# Mutating a minibinder against a rhodanese domain protein

Target, a rhodanese domain-containing protein from Pseudomonadota: MELSFEERVAEAKAQVSAVSPHEASQTRQSNPEVLFIDPRDAESIEKTTGIIPGALNVALSTLSSEEDNALPNELADRTRSIIAACQGGPMGALAAYALKKRGYENVRFMDGGTQAWLEAGFETVR

Starting binder: EYEEFRDYHVRLVRAYLAAGDVKKAAWTIEDLKGDAKMFGGTPAQIRAVVRELRRELRAKARELQ

In silico complex, binder last:
């Protein structure tokens, strides 16, 4: 029996650590090497919340691909600290788990996504 | 794959509309529209569900004016 979308999100959240928007902002202040990624389609970013400044937009389909070396150069170091953030949280958790399954050691997702980021008073860009 | 992704987002849009949160409902519709292809949605499937949800969004927005 295959897992439903909700079950896959729940599994991802059980396997990777969450951070709040404030924790994510604090992490970037103390570790400038942290990479924020956004797994949404570019249209979703444009038509909704925008993207966290400095975040790399890497589609979830790319992160979930079984093809080796499909990832951008910013993800070449699998020890790099990464925070995945989407609009509301589900795709961020899926993205983080997809990277963890690829051997990335320091991957978290931002709980509540860019919606929560904006509600916390932080800015996005388009 | 697509069907479960669609159903999750449809439920979420409708929950936001029921709560009167037209902005989050609109964002969720656009999120579904942009991301559904990554979960196997065809253009026709995506257009159909987006059209239905946008109709619901507009109706709710008029009700709240």
């Amino acid at each position: 029996m295959e897992l439903s979308f909700e079950e896959r999100v729940a599994e991802a959240k059980a396997q990777v650590s969450a951070v709040s928007p404030h924790e994510a902002s604090q992490t970037r202040q103390s570790n400038p090497e942290v990479l924020f990624i956004d797994p949404r389609d570019a249209e979703s970013i444009e038509k909704t919340t925008g993207i966290i400044p400095g975040a790399l937009n890497v589609a979830l389909s790319t992160l979930s691909s079984e093809e080796d070396n499909a990832l951008p150069n910013e993800l070449a170091d699998r020890t790099r600290s990464i925070i995945a953030a989407c609009q509301g949280g589900p795709m961020g958790a899926l993205a983080a788990y997809a990277l963890k399954k690829r051997g990335y050691e320091n991957v978290r997702f931002m709980d509540g996504g860019t919606q929560a980021w904006l509600e916390a008073g932080f800015e996005t860009v388009r | 794959e697509y069907e479960e992704f669609r159903d999750y987002h449809v439920r979420l849009v409708r929950a936001y509309l029921a709560a009167g949160d037209v902005k989050k409902a609109a964002w969720t519709i656009e999120d579904l529209k942009g991301d559904a292809k990554m979960f196997g949605g065809t253009p026709a499937q995506i257009r159909a569900v987006v059209r239905e949800l946008r109709r619901e969004l507009r109706a709710k927005a008029r009700e709240l004016q």

The site had a hydrophobic patch formed by target Phe5, Leu60, Pro90, Met91 and Leu94, bordered by a polar stretch from Arg40 to Thr49. The binder's first helix lay against target residues 4 to 8. Its second helix ran from target Gln115 and Glu119, along the polar stretch, to the patch.

All structures and outcomes here were computed rather than measured, with each effect judged by a predicted interface score.

## Step 1: Glu1Met + Glu4Met

Binder Glu1 formed a salt bridge with target Arg8, and binder Glu4 rested on target Ser4. The double mutant was superior by the score and became the current lead. The methionines packed against the same two partners, suggesting that nonpolar contact could stand in for charge at this end.

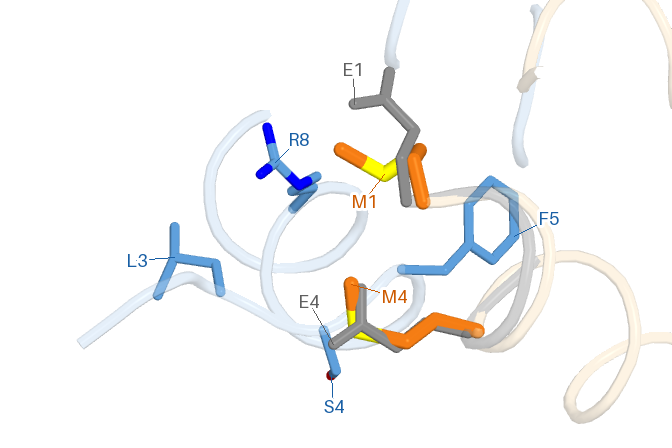
Glu1Met and Glu4Met beside target Ser4, Phe5 and Arg8, with old side chains gray, new ones orange and target residues blue. The close-ups each come from a single predicted structure, whose polar contacts are dashed; only those that persist from model to model count as bonds in the text.

## Step 2: Met4Thr + Asp31Glu

Binder Met4 touched target Ser4, while binder Asp31 hydrogen-bonded to target Ser44 and lay against Gln87. Predicted binding was stronger, and both mutations were carried forward. Thr4 added a hydrogen bond to the backbone of target Phe5, whereas Glu31 kept only the Gln87 contact. The new bond may have anchored the first helix, though neither mutation was tested alone.

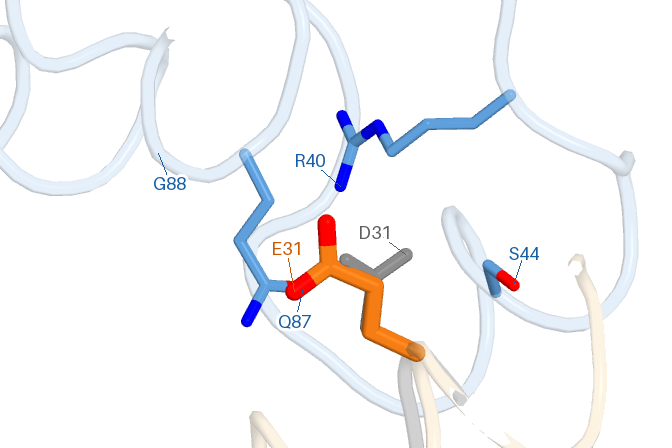
Asp31Glu near target Arg40, Ser44 and Gln87.

## Step 3: Arg11Asn + Thr28Tyr + Lys37Asn

Binder Arg11 and Lys37 made salt bridges with target Glu6 and Asp41, respectively, and binder Thr28 grazed target Gln87 and Gln115. This variant was far inferior by the score and was dropped. It had no reliably predicted placement, so lost charge pairs and crowding by tyrosine are only possible explanations.

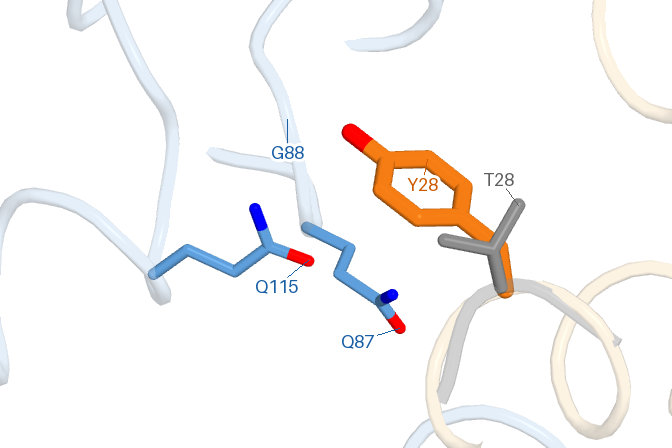
Thr28Tyr, laid onto the earlier design's pose, near target Gln87 and Gln115.

## Step 4: Met1Glu + Glu31Ser + Asp35Asn

Binder Met1 lay on target Phe5 and Arg8, and binder Glu31 on target Gln87. Binder Asp35 hydrogen-bonded to target Ser44 and the Asp41 backbone, also touching Arg40 and Met91. Predicted binding was essentially unchanged, so the current lead stayed. Glu1 regained its salt bridge, Ser31 made little contact, and Asn35 preserved both hydrogen bonds. Those bonds may matter more than the charge at position 35.

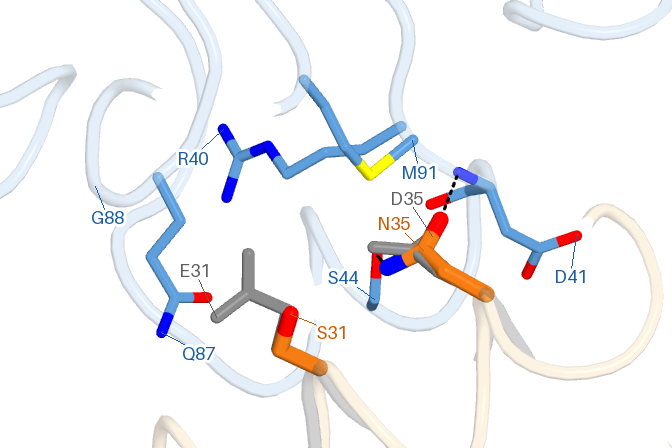
Asp35Asn and Glu31Ser near target Asp41, Ser44, Gln87 and Met91.

## Step 5: Phe5Ile + Glu31Asp

Binder Phe5 packed against the target's own Phe5, and binder Glu31 against target Gln87. The pair was predicted to destabilize the complex and was not kept. Both replacements retained their partners, but binder Asp35 lost its hydrogen bond to the target Asp41 backbone. That loss, or the missing aromatic ring, could have been responsible.

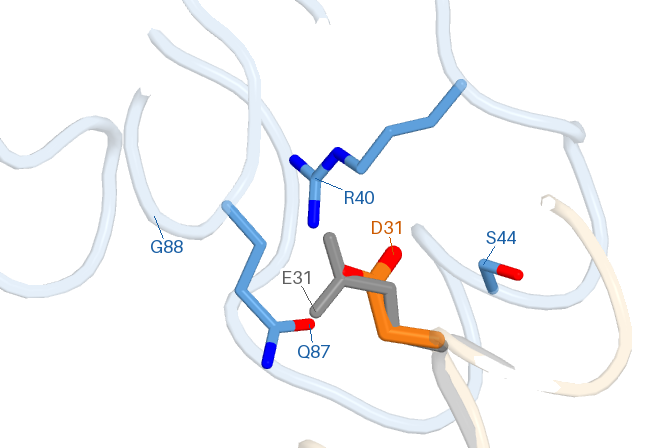
Glu31Asp beside target Arg40, Ser44 and Gln87.

## Step 6: Tyr8Lys + Gly34Asn

Binder Tyr8 covered target Phe5, Glu6 and Pro90, while binder Gly34 only brushed target Asp41 and Ser44. Predicted binding was much weaker, and the variant was discarded. No dependable pose emerged. Replacing a ring with a charged chain beside the hydrophobic patch is a plausible cause, but Asn34 cannot be excluded.

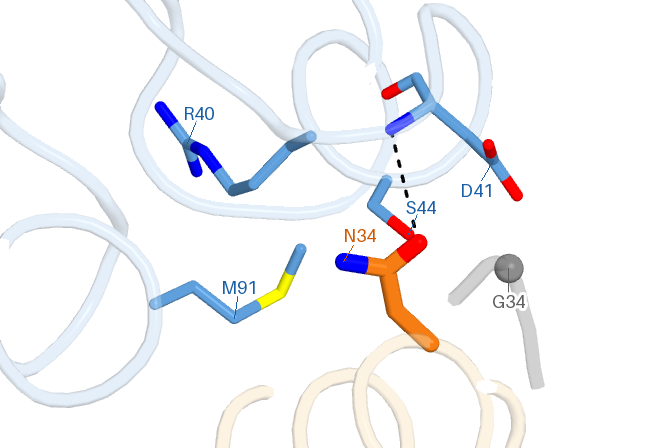
Gly34Asn near target Arg40, Asp41 and Ser44.

## Step 7: Tyr8Phe + Arg11Gln + Met38Phe

Binder Tyr8 sat on target Phe5, Glu6 and Pro90, and binder Arg11 paired with target Glu6. Binder Met38 nestled among target Arg40, Asp41, Ala59, Leu60 and Ser61. The variant was predicted to bind more weakly and was set aside. Phe8 kept its contacts, Gln11 had no consistent partner, and Phe38 reached target Met91 but left Leu60 and Ser61. Flexible methionine may fit this pocket better than a rigid ring.

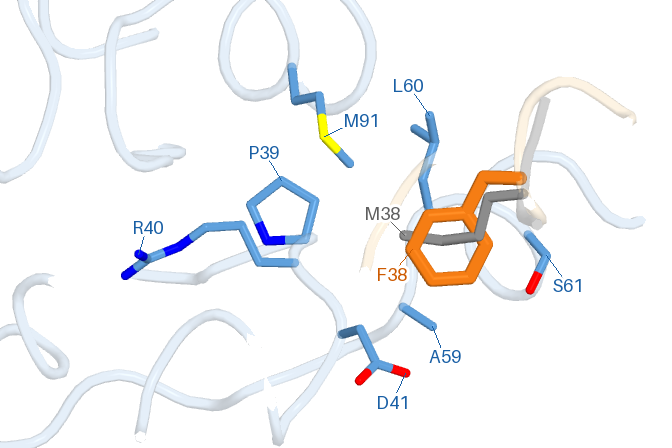
Met38Phe among target Arg40, Asp41, Ala59, Leu60, Ser61 and Met91.

## Step 8: Thr4Ile + Glu30Asp

Binder Thr4 touched target Ser4 and hydrogen-bonded to the Phe5 backbone. Binder Glu30 leaned on target Lys47, close to the like charge of Glu43. By the score, the result was far inferior, leaving the current lead in place. Its pose was too uncertain to interpret, although isoleucine lacks threonine's hydroxyl and aspartate has less reach than glutamate.

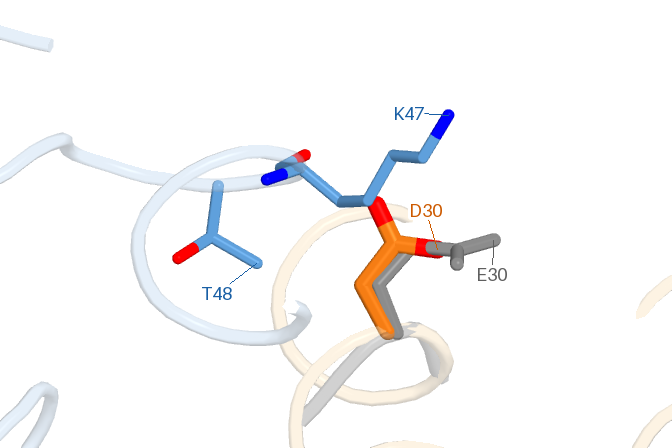
Glu30Asp, laid onto the earlier design's pose, near target Lys47 and Thr48.

## Step 9: Arg11Lys + Glu31Ser + Gly34Tyr

Binder Arg11 bridged to target Glu6, binder Glu31 touched target Gln87, and binder Gly34 hardly met the target. Together the mutations were predicted to stabilize the complex, making this the current lead. Tyr34 spread across target Asp41, Glu43, Ser44 and Lys47, and binder Trp27 gained a hydrogen bond to the target Thr48 backbone. Lys11 and Ser31 made little contact, so filling the space above glycine is the likeliest explanation, though it was not isolated.

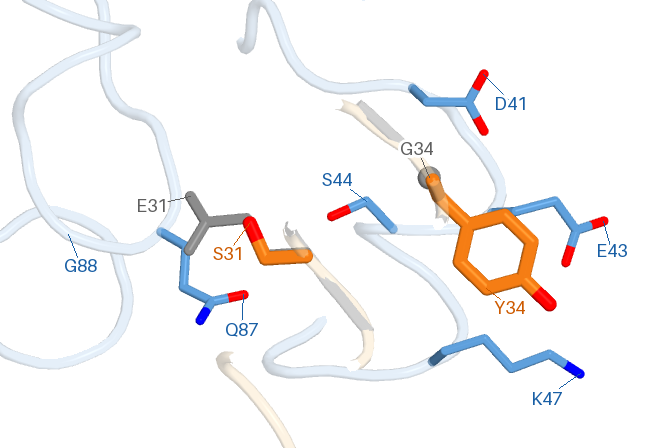
Gly34Tyr and Glu31Ser near target Asp41, Glu43, Ser44, Lys47 and Gln87.

## Step 10: Lys24Arg + Asp35Glu + Phe39Ala

Binder Lys24 touched target Gln115 and paired with Glu119, and binder Asp35 held its two hydrogen bonds. Binder Phe39 packed on target Phe5, Leu60, Met91 and Leu94. This combination was predicted to bind much more weakly and was dropped. Arg24 and Glu35 preserved the earlier interactions, but Ala39 had no lasting contact. Uncovering the hydrophobic patch probably cost the most.

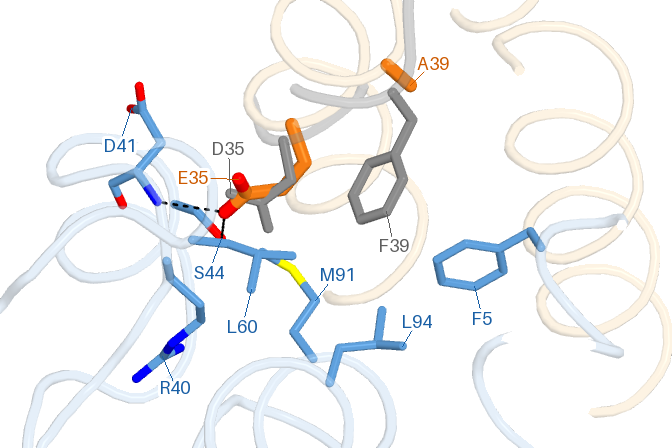
Asp35Glu and Phe39Ala near target Phe5, Asp41, Ser44, Leu60, Met91 and Leu94.

## Step 11: Thr4Glu + Trp27Phe + Tyr34His

Binder Thr4 bonded to the target Phe5 backbone, and binder Tyr34 covered the polar stretch. Binder Trp27 packed on target Thr48, Thr49 and Gln115 and hydrogen-bonded to the Thr48 backbone. Predicted binding weakened, and none of the mutations was kept. Both backbone bonds disappeared, Phe27 no longer touched target Gln115, and His34 missed target Lys47. Any of these losses could have contributed.

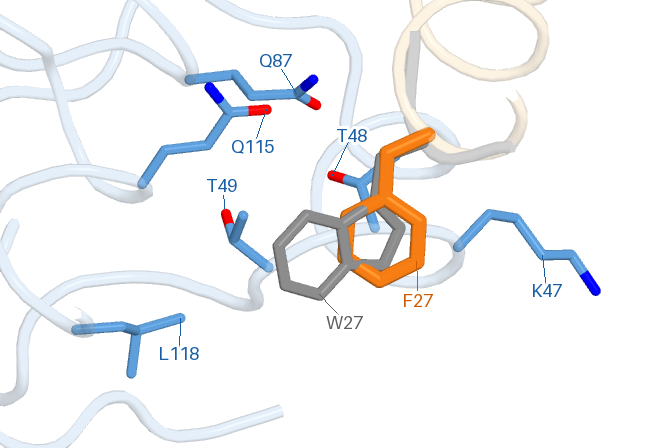
Trp27Phe beside target Thr48, Thr49 and Gln115.

## Step 12: Phe5Tyr + Tyr34Ile

Binder Phe5 met target Phe5, and binder Tyr34 lay over target Asp41, Glu43, Ser44 and Lys47. The variant was inferior by the score, so the current lead remained. Both new residues kept the same partners, which leaves the result poorly explained, although binder Glu30 slipped off target Lys47 and binder Met38 off target Ala59.

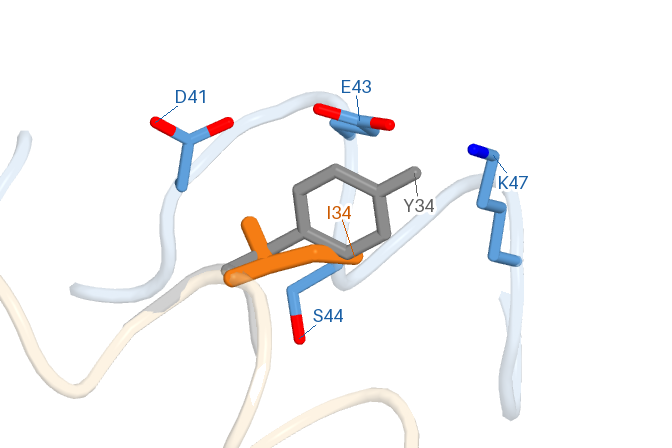
Tyr34Ile over target Asp41, Glu43, Ser44 and Lys47.

## Step 13: Tyr16Lys + Glu30Asp

Binder Tyr16 hydrogen-bonded to target Gln115, and binder Glu30 rested on target Lys47. These mutations were predicted to destabilize the complex greatly and were discarded. Lys16 found no stable partner, and Asp30 only skimmed target Thr48 and Gln87. Binder Lys24 also lost target Gln115 and Glu119, suggesting that this whole end had loosened.

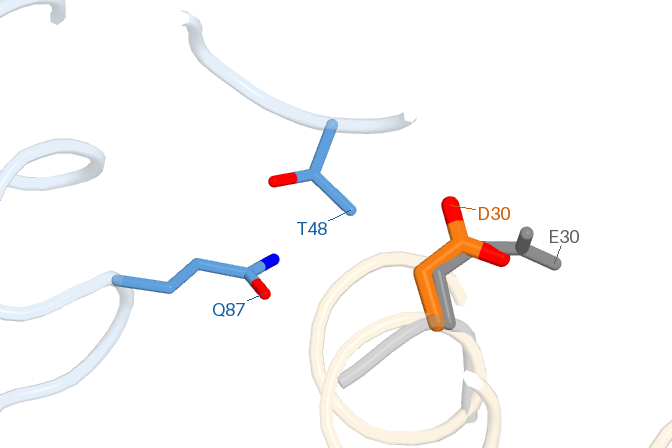
Glu30Asp near target Thr48 and Gln87, with the old binder laid onto the new pose.

## Step 14: Asp35Thr + Phe39Leu

Binder Asp35 bonded to target Ser44 and the Asp41 backbone, while binder Phe39 covered the hydrophobic patch. Predicted binding fell sharply, and the pair was not kept. Thr35 touched only target Met91, without either hydrogen bond, and Leu39 made no persistent contact. Even a sizable aliphatic side chain apparently could not replace the ring, at least alongside Thr35.

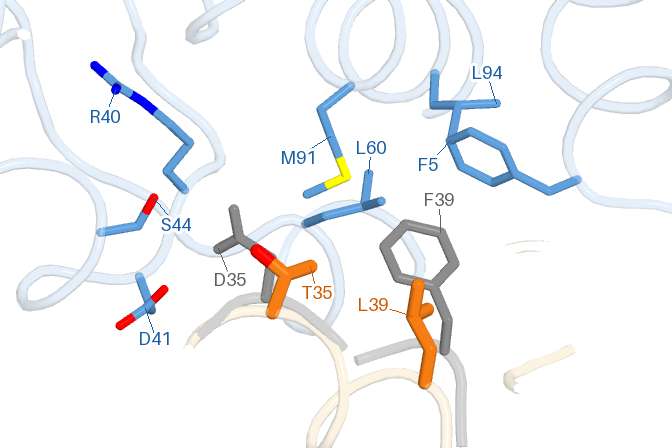
Asp35Thr and Phe39Leu near target Phe5, Asp41, Ser44, Leu60, Met91 and Leu94.

## Step 15: Met1Ile + Asp35Glu

Binder Met1 packed on target Phe5 and Arg8, with a backbone hydrogen bond to Glu2. Binder Asp35 linked to target Asp41 and Ser44. The score rated this variant inferior, and it was dropped. Ile1 kept the packing but lost the bond. Glu35 retained its hydrogen bonds, yet binder Met38 and Phe39 shed contacts, so the longer side chain may have nudged the helix.

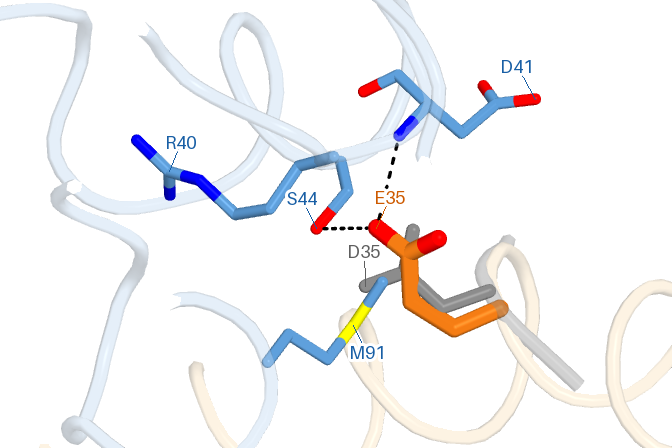
Asp35Glu beside target Arg40, Asp41, Ser44 and Met91.

## Step 16: Thr4Ile + Tyr8Phe + Lys24Arg

Binder Thr4 bonded to the target Phe5 backbone, binder Tyr8 covered target Phe5, Glu6 and Pro90, and binder Lys24 met target Gln115 and Glu119. The triple mutant was predicted to bind more weakly and was set aside. Phe8 and Arg24 kept their partners, while Ile4 traded the hydrogen bond for extra packing. Binder Tyr16 and Trp27 also lost hydrogen bonds, which the added packing apparently did not offset.

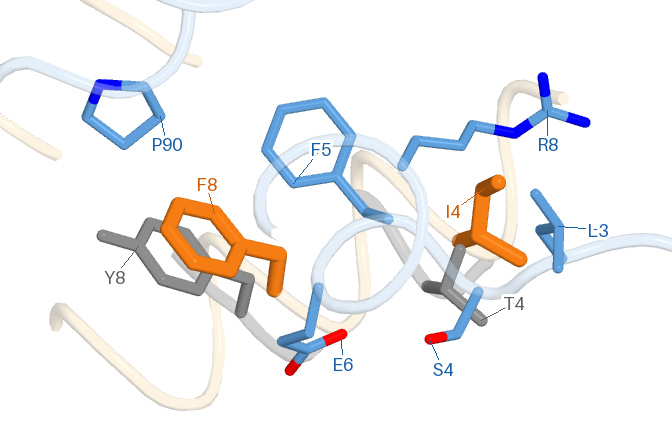
Thr4Ile and Tyr8Phe near target Ser4, Phe5, Glu6, Arg8 and Pro90.

## Step 17: Glu30Leu + Asp35Trp

Binder Glu30 touched target Lys47, and binder Asp35 hydrogen-bonded to target Asp41 and Ser44. Predicted binding was far weaker, so the current lead stood. Leu30 shifted to target Thr48. Trp35 packed on target Pro39, Arg40, Leu60, Cys86 and Met91 but made neither hydrogen bond. Its bulk may have displaced the binder, since binder Tyr16 and Lys24 both left target Gln115.

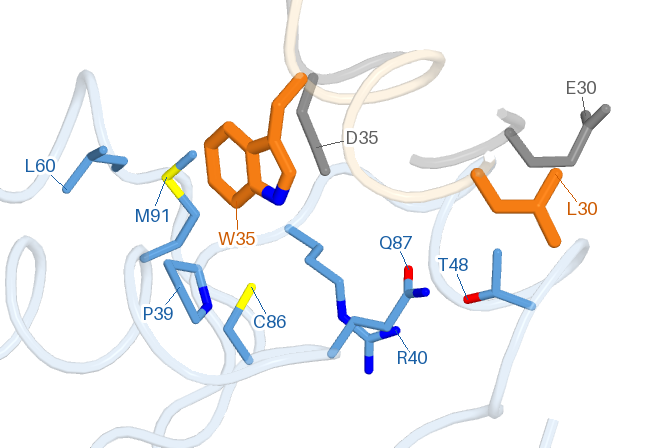
Asp35Trp and Glu30Leu near target Pro39, Arg40, Thr48, Leu60, Cys86 and Met91.

## Step 18: Phe5Leu + Glu30Ile + Ser31Asn

Binder Phe5 and Glu30 rested on target Phe5 and Lys47, respectively, while binder Ser31 lightly touched target Ser44, Thr48 and Gln87. The variant was markedly inferior by the score and was discarded. Leu5 kept its partner, Ile30 moved to target Thr48, and Asn31 hydrogen-bonded to target Gln87 and Gln115. Binder Tyr16 and Lys24 lost their polar links, so the new bonds may have come at the expense of existing ones.

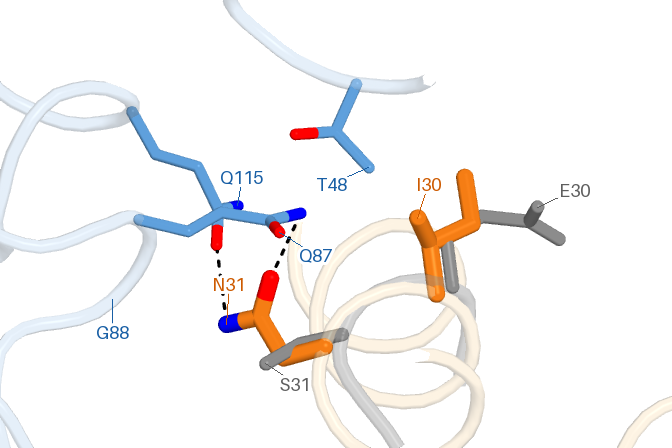
Ser31Asn and Glu30Ile near target Thr48, Gln87 and Gln115, with the old binder laid onto the new pose.

## Step 19: Tyr8Glu + Glu30Ile

Binder Tyr8 lay across target Phe5, Glu6 and Pro90, and binder Glu30 against target Lys47. The change was predicted to destabilize the complex and was not adopted. Glu8 lost target Pro90 and put a negative charge beside target Glu6, a likely source of repulsion. Ile30 touched target Lys47 and Thr48, but could not complement the lysine's charge.

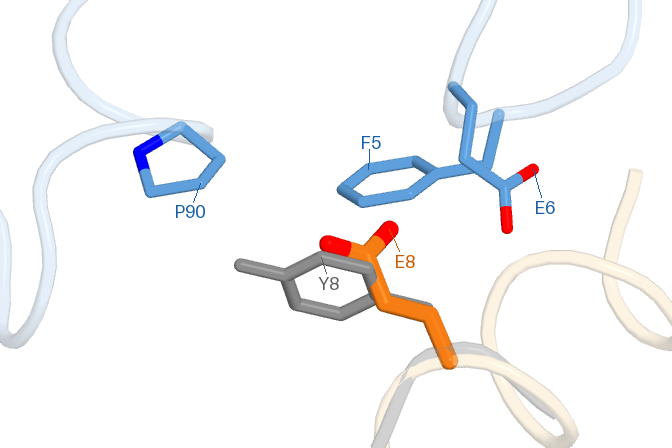
Tyr8Glu beside target Phe5, Glu6 and Pro90.

## The final design

The best design came from step 9 and was far superior to the start by the score, with a confidently predicted interface. Its net mutations were Glu1Met + Glu4Thr + Arg11Lys + Asp31Ser + Gly34Tyr.

Final sequence: MYETFRDYHVKLVRAYLAAGDVKKAAWTIESLKYDAKMFGGTPAQIRAVVRELRRELRAKARELQ

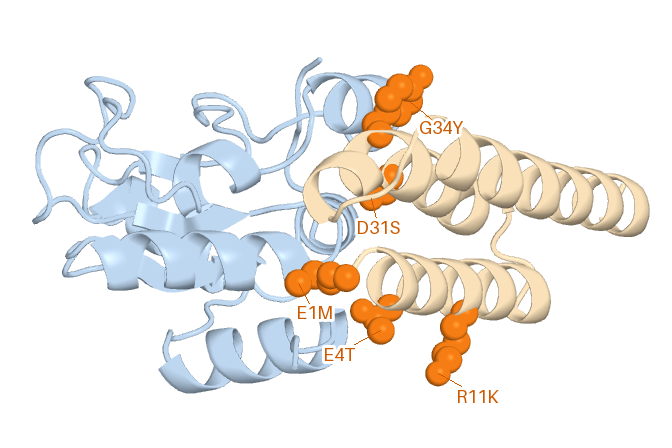
The final complex, with the target pale blue, the binder pale orange and side chains that differ from the start as orange spheres.

## What this target wants from a binder

Every step combined mutations, so individual preferences remain inferences. The predictions favored covering the hydrophobic patch with aromatic rings at binder positions 5, 8 and 39, alongside a flexible Met38. Along the polar stretch, they favored a broad Tyr34 and a compact hydrogen-bonding residue at binder position 35, where aspartate was retained and asparagine appeared tolerable.

At the edges, the favored binder residues were Met1 on target Arg8, Thr4 and Trp27 bonding to the target backbone, Tyr16 and Lys24 at target Gln115 and Glu119, and Glu30 against target Lys47. Binder Lys37 kept its salt bridge with target Asp41, whereas the one from binder position 11 appeared dispensable and position 31 could be small.

The predictions argued against shrinking binder Phe39, putting a charge at position 8, shortening Glu30 or making it hydrophobic, and placing a longer, branched or bulky side chain at position 35.